Reading a minibinder interface on a Paenibacillus DUF1048 protein

A phenylalanine stands out on the target surface, its ring met by side chains from two helices of the starting binder. The target is a DUF1048 domain-containing protein from Paenibacillus, possibly just one domain of it, and the binder is an 87-residue minibinder. All structures and binding outcomes here are computed predictions, not assay measurements.

Target sequence: MTLRDIFEGKKKWRAHVARVKALPREYQTVYAEIQKYLFKAGPAEVTEGNDLLAGILDLFEEGAGMGKGVLEVTGRDVAAFCDDLIKESSL

Starting binder: MRIAERYRARYIVLRRAGDDAGIRRAVKNAILEIAEDAGLSDERLGELGRVYMNLVGEAIRRGPEALDNMADLFFAEVDEIQREADQ

The predicted pose of the binder on its target:
């Protein structure tokens, strides 16, 4: 592990964040809540590897491109959406 | 005791035990504690969490030298964040 590994990780994450910031504002707000919830509530293994957040971003980009509101994508209960994702990734 | 010092002590025990899941939890908990202590924005918390949780997993797969190197870099950053907040 080197400083280069940290720098590359930050660069990759910032690229991911740039895609989030290109979403409509309502999607960005819900994404921020999802990210915090998954990090705090999910097992440490769920936050590893970045696959869950990447999948959510893909889903949000698709929904935004179709003109859907963010709650049409997640459902009204965003915490339940997150809990389902944690449960599925643990299987 | 400073946040980085406490979590480094935990890391040493977990590392000797080969407790990879415990190491992941320790790094996650250190991130949450320093974020609260330093009042980090959601954006800084997200960056810190995603970078180091990914690196922890990679370091565990590479072996003990990679893991110790990751820990040194991580705890240095935690301590720097705490010092910055103390100014």
């Amino acid at each position: 592990m080197t400083l280069r590994d940290i720098f590359e990780g930050k660069k990759k994450w910032r690229a991911h964040v740039a895609r989030v910031k290109a979403l409509p504002r309502e999607y960005q707000t819900v994404y921020a809540e999802i990210q915090k919830y998954l990090f705090k509530a999910g097992p440490a293994e769920v936050t590893e590897g970045n696959d869950l957040l990447a999948g959510i971003l893909d889903l949000f980009e698709e929904g935004a491109g179709m003109g859907k509101g963010v709650l049409e994508v997640t459902g009204r209960d965003v915490a339940a959406f997150c809990d389902d994702l944690i449960k599925e990734s643990s299987l | 005791m400073r946040i980085a010092e406490r979590y480094r002590a935990r890391y040493i025990v977990l590392r000797r035990a080969g407790d990879d899941a415990g190491i992941r939890r320790a790094v996650k908990n250190a991130i949450l504690e320093i974020a609260e202590d330093a009042g980090l924005s959601d954006e800084r918390l997200g960056e810190l969490g995603r970078v180091y949780m990914n690196l922890v997993g990679e370091a565990i797969r590479r072996g003990p030298e990679a893991l110790d190197n990751m820990a040194d870099l991580f705890f240095a950053e935690v301590d720097e964040i705490q010092r910055e907040a103390d100014q």

At the outset, the binder's helices 2 and 3 meet at that ring, the target's Phe39. Helix 3 also runs past the target's Trp13 and, with helix 4, covers its N-terminus. Each mutant is compared with the template, meaning the best design so far, and every replacement is in the binder.

How does a mutant carrying K28Y, M53I and E58F fare? It ranks far worse. In the template, Lys28 hydrogen-bonds to the target backbone at Phe39 and Gly42, Met53 rests against the target's Ala44 and Thr47, and Glu58 touches its Met1. The mutant cannot be placed on the target with confidence, so its contacts are unknown and no single replacement can be blamed.

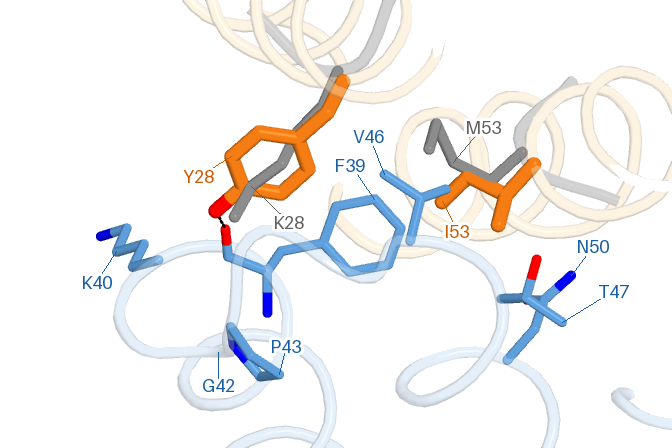
K28Y and M53I near target Phe39, Gly42 and Thr47, with old side chains gray, new ones orange and target residues blue. Throughout, dashed lines are the polar contacts of just the one model drawn; a bond that most other predictions lack is treated as absent in the text.

What follows from G46L, M53F and G57K together? Predicted binding is weaker. Leu46 reaches the target's Gln35 and Phe39, Phe53 trades Ala44 and Thr47 for Phe39 and Glu48, and Lys57 only grazes Glu48. Meanwhile the binder's Lys28 and Ile31 stop packing against Phe39, suggesting that the added bulk crowds out existing partners.

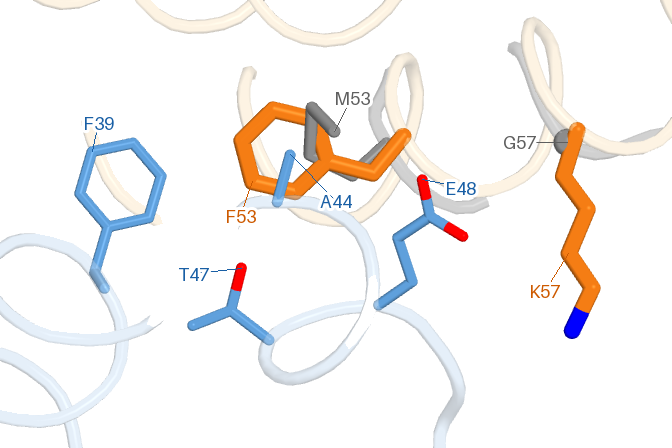
M53F and G57K with target Phe39, Ala44, Thr47 and Glu48.

What does I31L do alone? The ranking is essentially unchanged. Leucine lies against the target's Phe39 as isoleucine does, so either branched hydrocarbon appears to serve. The template keeps Ile31.

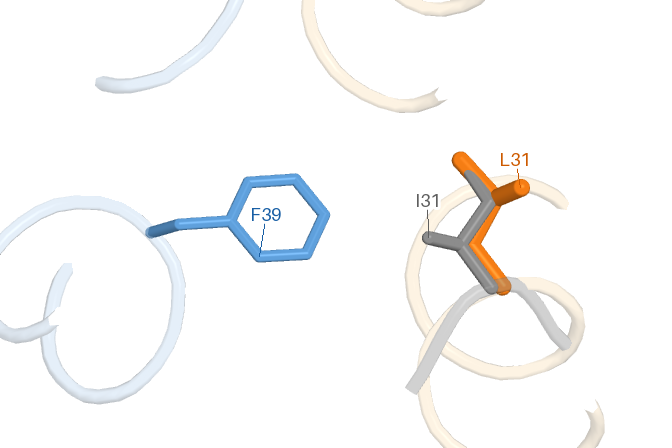
I31L beside target Phe39.

How does R62F compare with the template? It scores about level and is not adopted. Arg62 touches the target's Met1 and forms a salt bridge with Asp5, whereas phenylalanine finds no lasting partner. That charge pair seems dispensable.

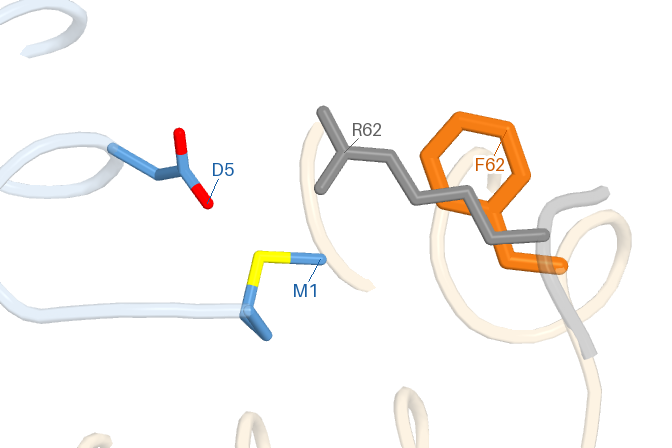
R62F with target Met1 and Asp5.

What happens with R24K, E47I and A59V? This mutant underperforms in silico. Lys24 keeps neither arginine's salt bridge to the target's Glu48 nor its contact with Glu45. Ile47 still touches the target's Lys10 but gives up Trp13 and the salt bridge to Arg14, and Val59 leaves Met1. With losses spread along the interface, their separate costs are unclear.

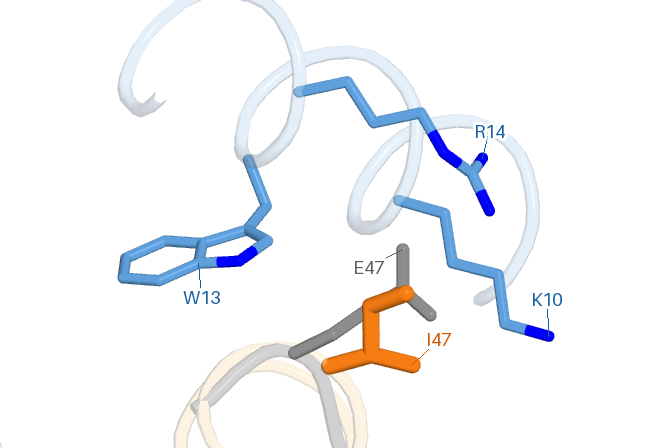
E47I with target Lys10, Trp13 and Arg14.

What is the effect of L45F? It is expected to enhance affinity. Leucine packs against the target's Phe39, while phenylalanine spans both Phe39 and Lys36, and the binder's Met53 now reaches Phe39 too. The broader ring probably covers the aromatic neighbor and the lysine's hydrocarbon stem more fully. This replacement earns the credit alone, and the mutant becomes the template.

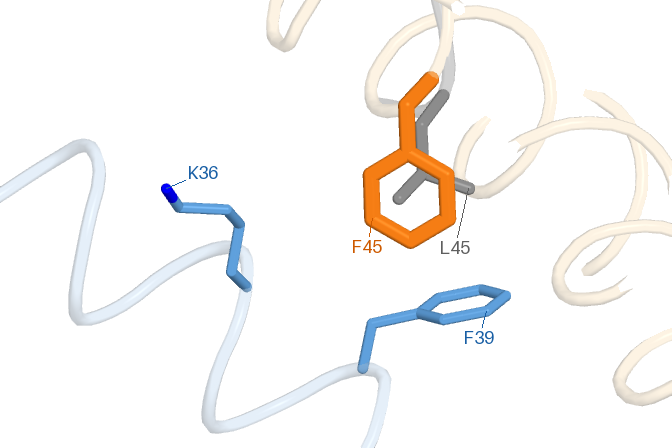
L45F with target Lys36 and Phe39.

Where does the pair L32Y and V51I land? It scores far below the template. Leu32 touches the target's Phe39 and Lys40, but tyrosine keeps only Lys40, and the binder's Met53 also loses Phe39. Ile51 adds the target's Gly9 to valine's contact with Lys10. Poorer coverage of Phe39 may contribute, though these modest shifts do not fully explain so large a drop.

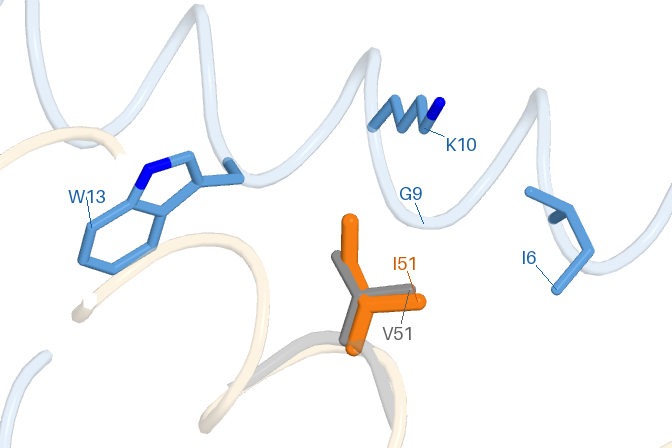
V51I with target Ile6, Gly9, Lys10 and Trp13.

How do R24E and D42N affect the prediction? They are expected to reduce affinity. Glu24 puts a negative charge near the target's Glu48, where arginine makes a salt bridge. Asn42 hydrogen-bonds to the target's Lys36 but lacks aspartate's complementary charge. Both changes plausibly worsen the electrostatic match.

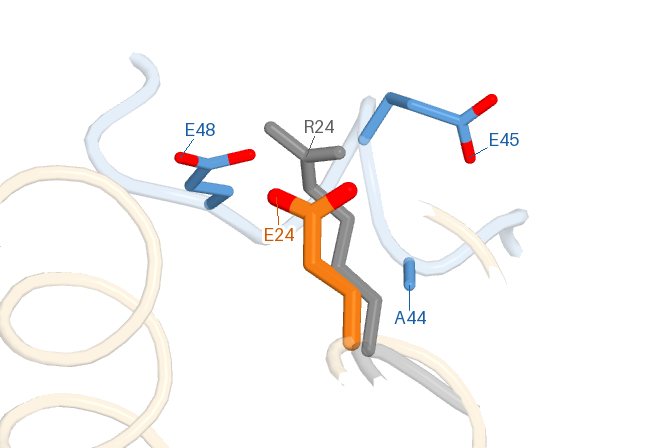
R24E with target Ala44, Glu45 and Glu48.

What comes of combining G46A, R50Y and L55A? The mutant outperforms the template in silico. Ala46 touches the target's Trp13. Tyr50 gives up arginine's hydrogen bond to the Thr47 backbone, keeps Trp13 and Leu53, and adds Lys12, His16 and Asn50, its own backbone hydrogen-bonding to the last. Ala55 largely withdraws from the target's Met1, Asp5 and Ile6, and the binder's Glu47 loses its salt bridge to Arg14. Aromatic packing may outweigh those losses, but no replacement is isolated. All three enter the template.

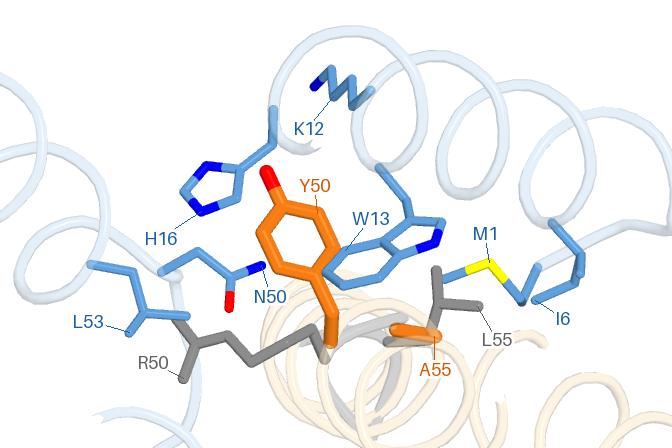
R50Y and L55A with target Met1, Ile6, Lys12, Trp13, His16, Asn50 and Leu53.

How does the template respond to E47A and A59Q? The mutant ranks worse. Ala47 still touches the target's Trp13, and Gln59 adds a hydrogen bond to the backbone of Met1. Nearby contacts reshuffle, with the binder's Tyr52 leaving Ile6 and Glu58 leaving Met1. Removing an acid near the target's Lys10 and Arg14 may hurt, but the contacts give no clear cause.

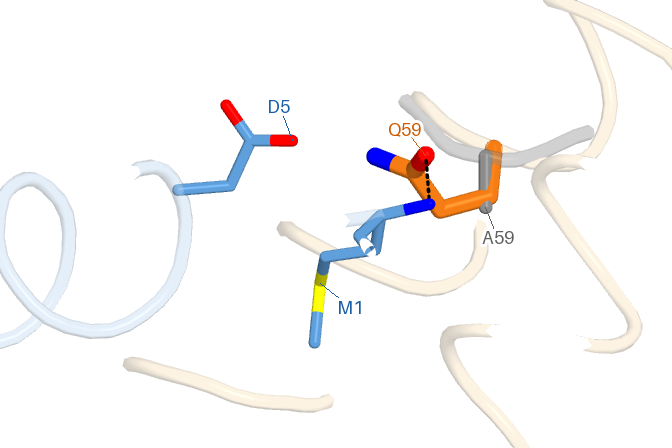
A59Q with target Met1 and Asp5.

What about A46S, Y52F and M70F? Predicted binding is about the same, so the template stays. Each new side chain keeps its predecessor's target partner: Trp13 for Ser46, Ile6 for Phe52 and Met1 for Phe70. These positions appear to tolerate such changes, at least in combination.

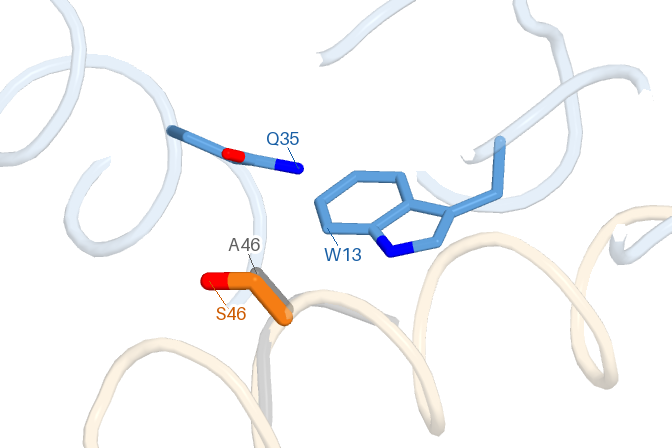
A46S with target Trp13 and Gln35.

What results from A46G with Y50W? Predicted binding is stronger. Trp50 leaves the target's Lys12, His16 and Asn50, retains Trp13 and Leu53, and extends to Leu38, Phe39, Thr47 and Gln35, hydrogen-bonding to that glutamine. The indole thus links the target's Trp13 and Phe39 patches. Gly46 makes little contact and may simply leave room for it. The binder's Lys28 also gains a hydrogen bond to the Lys40 backbone. Both replacements are carried forward.

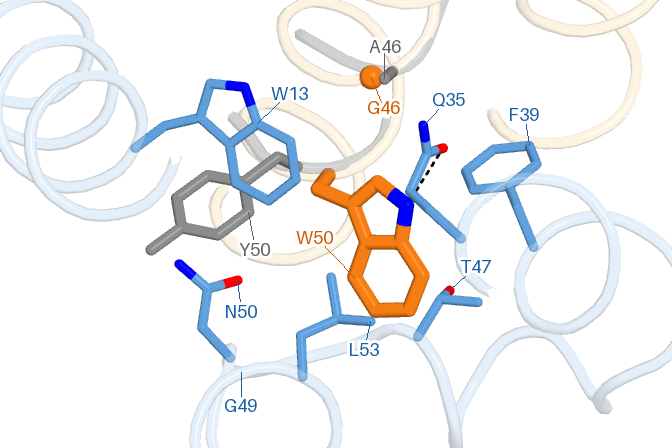
Y50W and A46G with target Trp13, Gln35, Phe39, Thr47 and Leu53.

How does a mutant with F45Y, G46A and W50Y rank? It scores below the template. Tyr45 keeps the target's Phe39 but loses Gln35 and Lys36. Ala46 touches Trp13 again, while Tyr50 turns back toward Lys12 and His16 without the hydrogen bond to Gln35. Salt bridges to the target's Arg14 and Lys21 also disappear. This fits a preference for tryptophan paired with glycine, although the cost of F45Y cannot be separated.

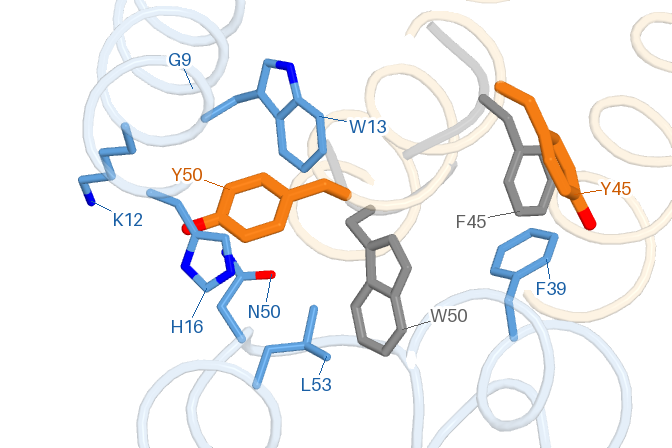
W50Y and F45Y with target Lys12, Trp13, His16, Phe39, Asn50 and Leu53.

What do K28F and N54S bring? The mutant underperforms in silico. Phe28 packs against the target's Phe39 and Pro43 but cannot reproduce lysine's hydrogen bonds to the backbone of Phe39, Lys40 and Gly42. Ser54 bonds to the target's Asn50 instead of the Gly49 backbone, and the binder's Arg24 loses its salt bridge to Glu48. An amine probably suits the carbonyls at this helix end better than a ring does.

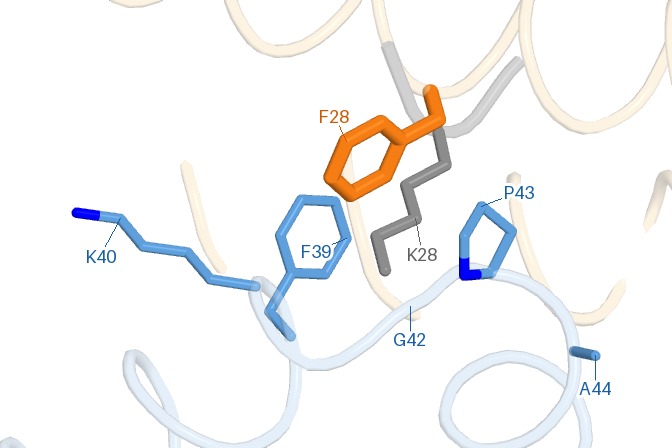
K28F with target Phe39, Lys40, Gly42, Pro43 and Ala44.

What is the outcome of L73A? It ranks on a par with the template, which is retained. Leucine packs against the target's Thr2 and Leu3, while alanine only brushes Leu3 and Ile6. The binder's Asn69 gains a hydrogen bond to the Met1 backbone, so this edge contact seems either minor or easily compensated.

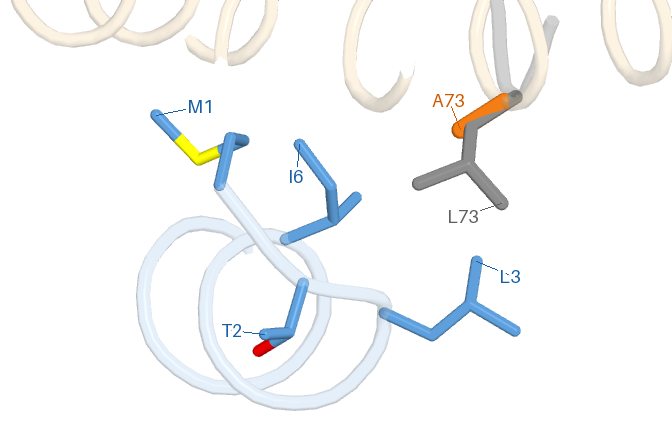
L73A with target Met1, Thr2, Leu3 and Ile6.

Where does R61P leave the prediction? Roughly where it was, and Arg61 stays. Proline loses arginine's salt bridge to the target's Glu48, and the binder's Glu58 slips off Met1. Proline can also disturb a helix, yet no clear penalty emerges here.

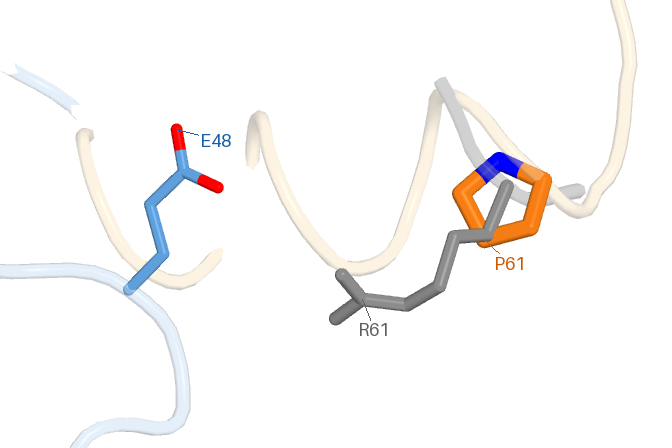
R61P beside target Glu48.

How does the combination F45K, E47R and W50R perform? It ranks far worse, with no reliable binding arrangement to inspect. The template loses both aromatic residues that cover the target's Phe39, along with the acid paired with Arg14. Added positive charge near the target's Lys10, Arg14 and Lys36 may compound the lost packing, though Arg50 itself is accommodated in the starting design.

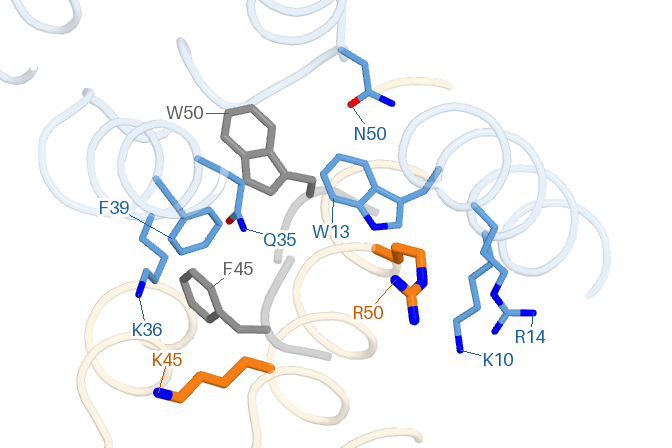
W50R and F45K, with the mutant laid onto the template's pose, near target Trp13, Gln35, Lys36 and Phe39.

The best design overall is the template produced by A46G and Y50W. It differs from the start by L45F, R50W and L55A, ranks far better, and has a confidently predicted interface.

Final binder: MRIAERYRARYIVLRRAGDDAGIRRAVKNAILEIAEDAGLSDERFGELGWVYMNAVGEAIRRGPEALDNMADLFFAEVDEIQREADQ

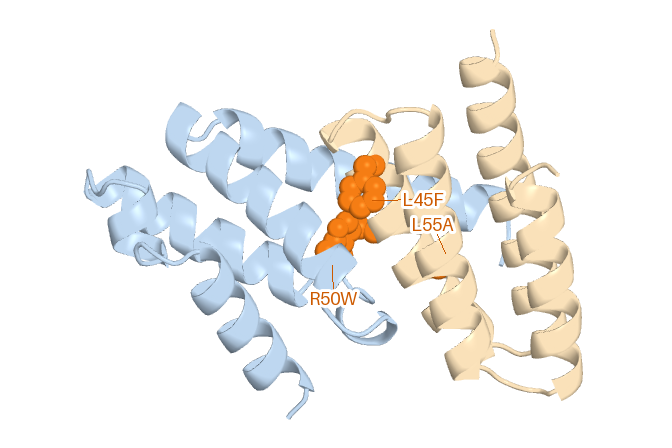
The final complex, with the target pale blue, the binder pale orange and side chains that differ from the start as orange spheres.

The predictions favor a binder that encloses the target's Phe39 and connects it to Trp13. That means phenylalanine at binder position 45, the only gain shown by a lone replacement, and tryptophan at 50 with glycine at 46. Aliphatic side chains complete the enclosure: isoleucine or leucine at 31, leucine at 32 and methionine at 53.

Around this core, the favored design keeps Lys28 against the target's backbone carbonyls, Arg24 opposite Glu48, Asp42 opposite Lys36 and Glu47 near Arg14. The evidence for these comes from combined replacements, so their individual importance is uncertain. Binder positions 61, 62 and 73 look more forgiving, and alanine suffices at 55.

The predictions discourage aromatic rings at 28, 32 and 53, an acid at 24, and trading the aromatic core for positive charges, again on the evidence of combined changes. Extra bulk near the target's Phe39 appears to help only when the surrounding side chains keep their hold on it.